Changing an antibody against a probable bacterial NADPH--hemoprotein reductase

The target, a probable NADPH--hemoprotein reductase or one domain of it: MAVVILYGSEGGTSELVADNIADVLGDYGDTSLYDMMEFDAGDLDPENFHVIVCSTYGEGELPTGAEPFFEGLEEDEPDLTGLQFALFGLGDKVYEETYNRGGEIIAEKLVSLGAVQVGEHGRHDGSSSIRPKDQAEEWAKNIGEEFLG

The starting antibody Fv, numbered sequentially along each chain: VH: QVQLVQSGAEVKKPGSSVKVSCKASGGIFSKYIYSWVRQAPGQGLEWMGGIVLNFDKTNYAQKFQGRVTITADESTSTAYMELSSLRSEDTAVYYCARKRLGPEGVPRSVPNPKDIWGQGTTVTVSS VL: QSALTQPASVSASPGQSITISCTGTSSDVRFFVYVSWYQQHPGKAPKLLIFDVTKRASGVSHRFSGSKSGNTASLTISGLQAEDEADYYCSSYPRALLLVFGTGTKVTVL

Every structure and outcome here is a computed prediction, and none comes from an experiment.

What happens if we change P to R at VH position 103, in CDR-H3, and V to I at VL position 29, in CDR-L1? Result: predicted affinity rises, and this variant becomes the incumbent. VH P103 lies against target Y57, whereas the arginine finds no lasting partner. VL I29 rests on target M37 as the valine does, and VH V106 gains contact with target D92. The larger isoleucine may suit the hydrophobic methionine, but neither change can be credited alone.

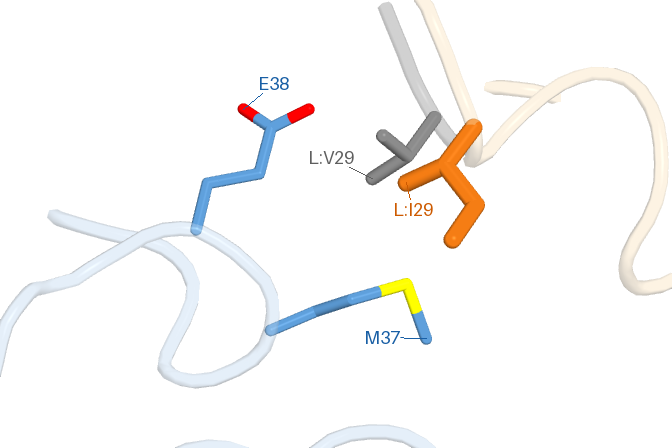
V to I at VL 29 beside target M37 and E38, with the old side chain gray, the new one orange and target residues blue. These views use one predicted model apiece and draw its polar contacts as dashes; a bond that most other predictions lack is treated as absent in the text.

How does CDR-H2 take two aromatics, N to Y at VH position 54 and D to W at VH position 56? Result: computed binding goes down, so the incumbent stays. VH Y54 leans on target R131 and P132 but lacks the asparagine's backbone hydrogen bond to R131. VH W56 still touches target K133, without the aspartate's salt bridges to R131 and K133. Rings may be a poor exchange for these polar bonds at a basic patch.

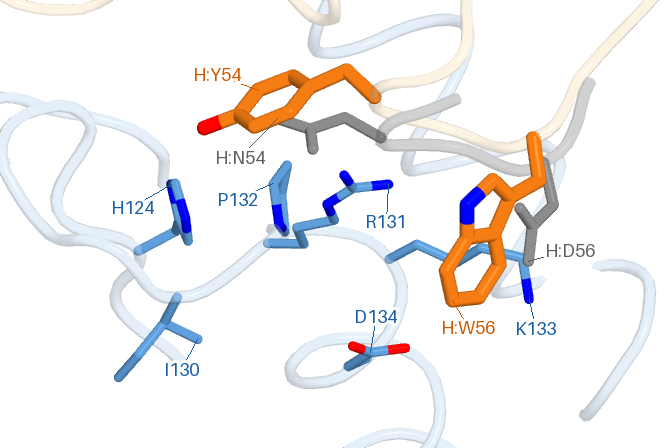
N to Y at VH 54 and D to W at VH 56, near target R131, P132 and K133.

What about K to Y at VH position 57, L to T at VH position 101 and Y to R at VL position 34? Result: the trio is predicted to impair binding and is dropped. In CDR-H2, the new tyrosine keeps the lysine's contact with target L16 but cannot replace its salt bridges to target D19 and D23. In CDR-H3, the smaller, polar threonine loses the leucine's hold on target G12 and L16. VL R34 touches target E10 and G11, without the tyrosine's hydrogen bond to the E10 backbone. Any of these losses could matter.

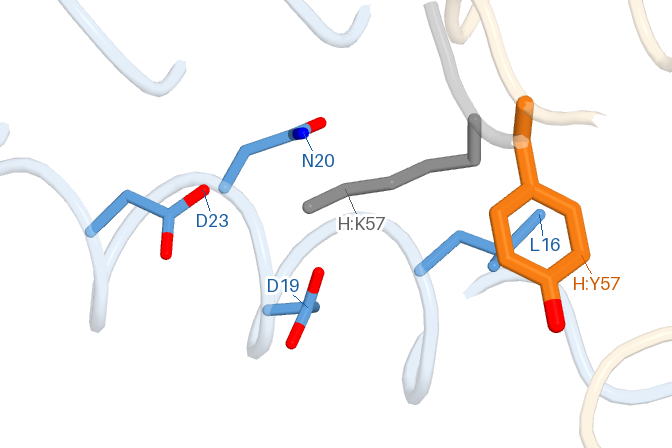
K to Y at VH 57, with target L16, D19, N20 and D23.

Suppose we change F to I at VH position 55, G to F at VH position 102 and P to I at VH position 107: what follows? Result: predicted affinity falls sharply, and the incumbent remains. The variant cannot be placed reliably on the target, so only the old contacts can guide us. VH F55 nestles among target T13, L16, V17 and P132. The VH G102 backbone hydrogen bonds to target G11 and T13, and VH P107 sits against target E59 and Y95. Replacing both a glycine and a proline may reshape CDR-H3, though the cause is not isolated.

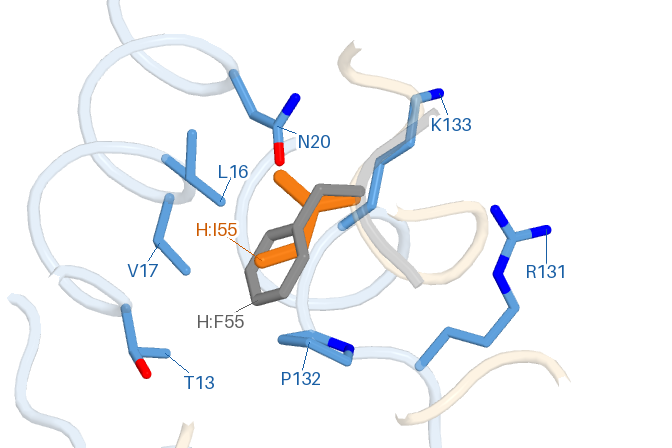
F to I at VH 55, with target T13, L16, V17 and P132.

Where do N to E at VH position 54 and A to W at VL position 96, in CDR-L3, take us? Result: they are predicted to destabilize the complex, and neither is kept. VH E54 touches target P132 but loses the backbone hydrogen bond to target R131 and forms no salt bridge. VL W96 preserves the alanine's backbone bond to target E15 and spreads over target G11, G12 and E15, while leaving L16. Extra bulk evidently need not mean a better fit.

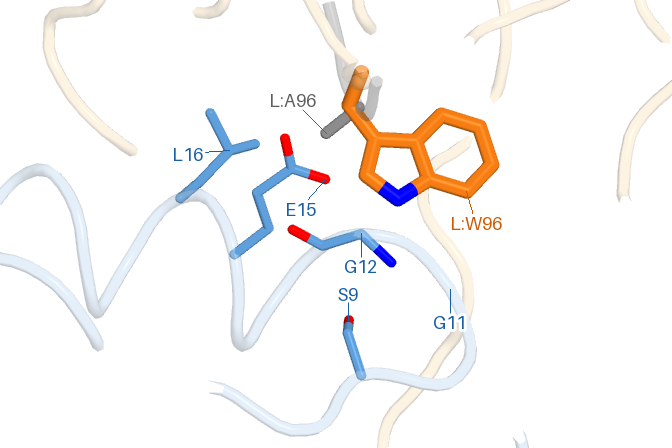
A to W at VL 96, with target G11, G12, E15 and L16.

What comes of N to D at VH position 54, K to R at VH position 99 and D to S at VL position 28? Result: the combination is predicted to improve binding and becomes the incumbent. VH D54 retains the asparagine's contacts and adds a salt bridge to target R131, although VH D56 loses its bridges. In CDR-H3, VH R99 hydrogen bonds to the backbone of target G11, which the lysine only grazes. In CDR-L1, serine replaces an aspartate close to the like-charged target E38 and hydrogen bonds to it. Each change is chemically plausible as a contributor.

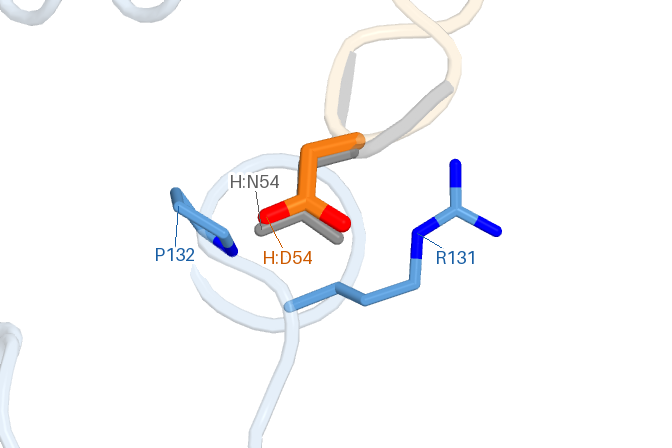
N to D at VH 54, beside target R131 and P132.

What do G to A at VH position 102 and A to D at VL position 96 do? Result: computed binding goes down steeply, leaving the incumbent in place. VH A102 keeps the backbone bond to target T13 and now touches G11, while VL D96 trades the bond to target E15 for bonds to T13. Nearby, VH R99 loses its bond to target G11, and VH L101 its contact with G12. The added methyl may crowd this loop, or the new carboxylate may sit badly near target L16 and the acidic E15.

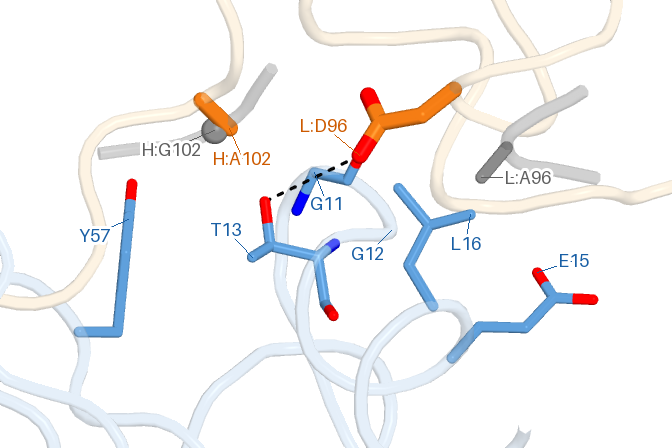
A to D at VL 96 and G to A at VH 102, with target G11, G12, T13, E15 and L16.

How about D to W at VH position 54 with E to Y at VH position 104, in CDR-H3? Result: predicted affinity is about the same, and the incumbent holds. VH W54 lies against target R131 and P132, giving up the aspartate's bonds to R131. VH Y104 loses the glutamate's hydrogen bonds to target T13 and S55, but reaches target G91, H124 and G126 and hydrogen bonds to H124. Gains may offset losses, so an aromatic at VH 54 is not necessarily costly.

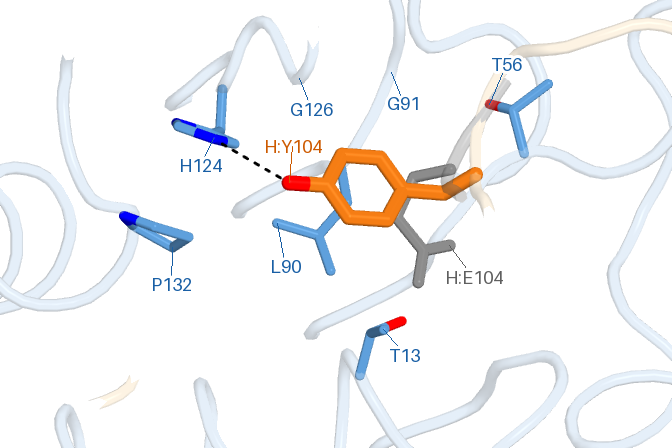
E to Y at VH 104, with target T13, L90, G91, H124 and G126.

What if we change R to M at VL position 30, in CDR-L1, and L to F at VL position 97, in CDR-L3? Result: predicted affinity is lower, and both changes are set aside. VL M30 still meets target M37 but, being neutral, cannot keep the arginine's salt bridge to target D35. VL F97 only brushes target L16, against which the leucine sits firmly. Both losses probably weaken the light chain's hold.

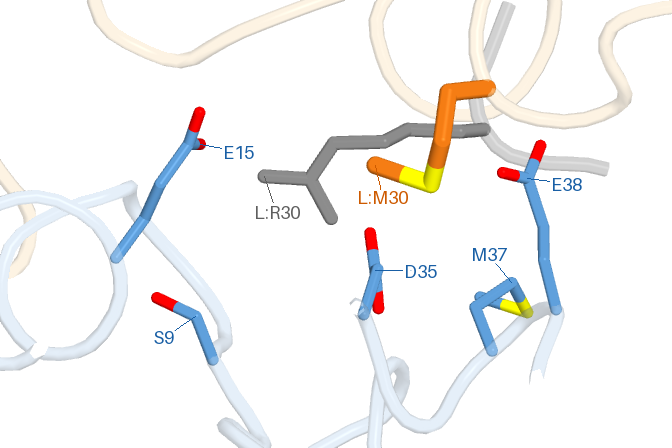
R to M at VL 30, with target D35, M37 and E38.

What is the effect of R to D at VH position 100, in CDR-H3, together with Y to L at VL position 34, in CDR-L1? Result: the pair is predicted to stabilize the complex, giving a new incumbent. Neither residue at VH 100 makes a persistent target contact. VL L34 touches target G11 in place of the tyrosine's contact and hydrogen bond with target E10. Elsewhere, VH R103 gains a salt bridge to target D92. A shift in CDR-H3 is possible, but the changed residues' own contacts do not explain the gain.

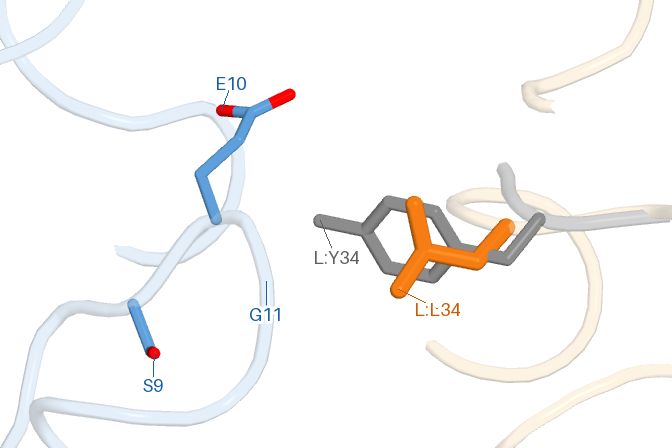
Y to L at VL 34, with target S9, E10 and G11.

What follows from L to Y at VH position 53, in CDR-H2, and L to G at VL position 97? Result: predicted affinity falls a long way, and the incumbent stands. In the incumbent, VH L53 merely grazes target R131 and VL L97 has no stable contact, and neither replacement engages the target. Yet VH D54 loses its salt bridge to target R131, and VH F55 its backbone bond to target N20. The leucines may support their loops, although these contacts hardly account for so large a drop.

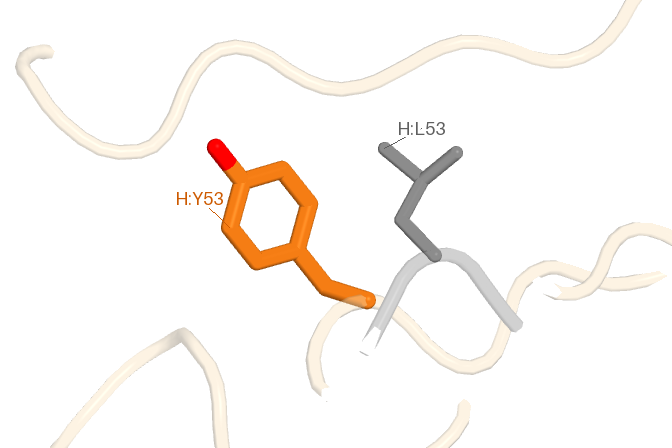
L to Y at VH 53, with no target residue near enough to be drawn.

What happens with E to D at VH position 104 and L back to Y at VL position 34? Result: computed binding is essentially unchanged, so the incumbent is retained. The shorter VH D104 keeps the glutamate's contacts with target S55 and L90 and hydrogen bonds to target T13 as well as S55. VL Y34 leaves target G11 to bond with the backbone of S9 and E10. Both positions seem to allow alternatives, which cautions against crediting VL L34 alone for the earlier gain.

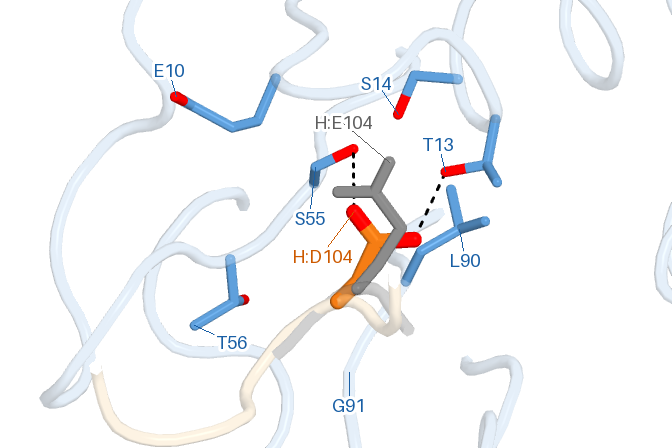
E to D at VH 104, with target T13, S14, S55 and L90.

How does the complex respond to L to D at VH position 101 and I to F at VL position 29? Result: predicted affinity is much lower, and the variant is discarded. VH D101 touches target G11 but abandons the leucine's contacts with G12 and L16. VL F29 stays on target M37, while neighboring VL S28 loses its bond to target E38. As with threonine earlier, a polar residue at VH 101 probably suits this nonpolar spot poorly, though the bulkier phenylalanine may share the blame.

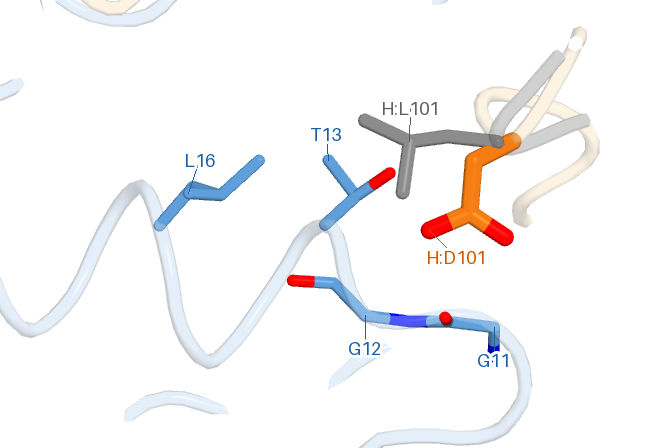
L to D at VH 101, with target G11, G12, T13 and L16.

What about F to N at VH position 55 and G to L at VH position 105? Result: these changes are predicted to impair binding, and the incumbent stays. VH N55 keeps contact with target L16 and adds a side-chain hydrogen bond to target N20, but loses the ring's contacts with target T13, V17 and P132. VH L105 touches target L90 and G91 at the expense of the glycine's backbone bond to target T56. The new contacts apparently do not repay the old.

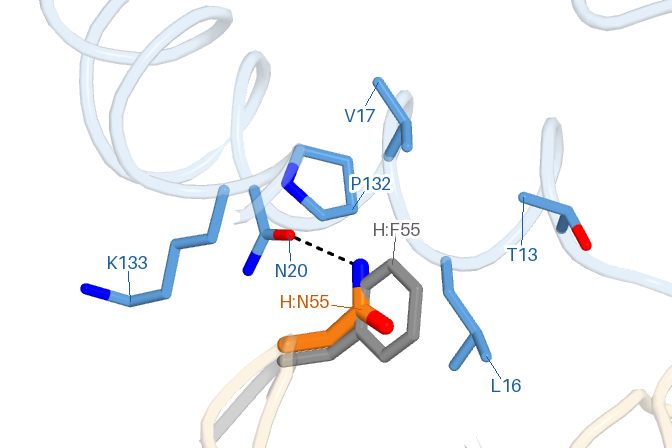
F to N at VH 55, with target T13, L16, V17, N20 and P132.

The best design overall carries N to D at 54, K to R at 99, R to D at 100 and P to R at 103 in VH, with D to S at 28, V to I at 29 and Y to L at 34 in VL. Its predicted affinity is far higher than the starting antibody's, and its interface is modelled with confidence.

Its sequence is: VH: QVQLVQSGAEVKKPGSSVKVSCKASGGIFSKYIYSWVRQAPGQGLEWMGGIVLDFDKTNYAQKFQGRVTITADESTSTAYMELSSLRSEDTAVYYCARRDLGREGVPRSVPNPKDIWGQGTTVTVSS VL: QSALTQPASVSASPGQSITISCTGTSSSIRFFVLVSWYQQHPGKAPKLLIFDVTKRASGVSHRFSGSKSGNTASLTISGLQAEDEADYYCSSYPRALLLVFGTGTKVTVL

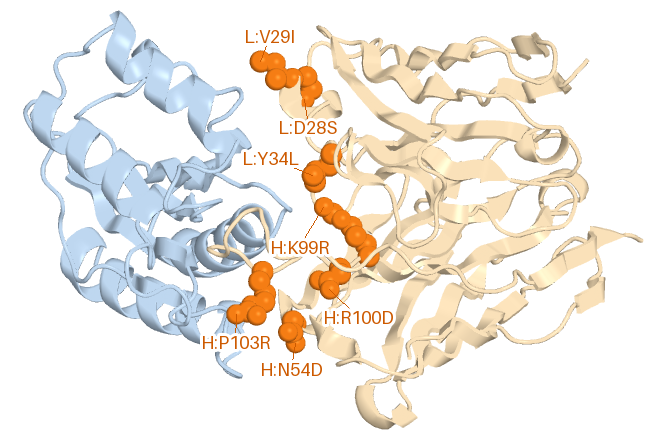
The whole final complex, target pale blue and binder pale orange, with side chains that differ from the start as orange spheres.

So what does this target want? Since changes always come in groups, the lessons are inferences. The predictions favor hydrophobic cover around target L16, from an aromatic at VH 55, leucine at VH 101 and a small alanine at VL 96, and an aliphatic residue at VL 29 against target M37. They favor positive charges facing the target's acids: VH K57 at D19 and D23, VH R103 at D92 and VL R30 at D35. They also favor a neutral hydrogen bond partner at VL 28 beside target E38, aspartate at VH 54 beside target R131, and arginine at VH 99 reaching the backbone of target G11.

VH 104 and VL 34 appear more forgiving. The predictions argue against polar replacements for the hydrophobic anchors, against replacing the glycines at VH 102 and 105, and against assuming that the leucines at VH 53 and VL 97 are free to change because they make little contact.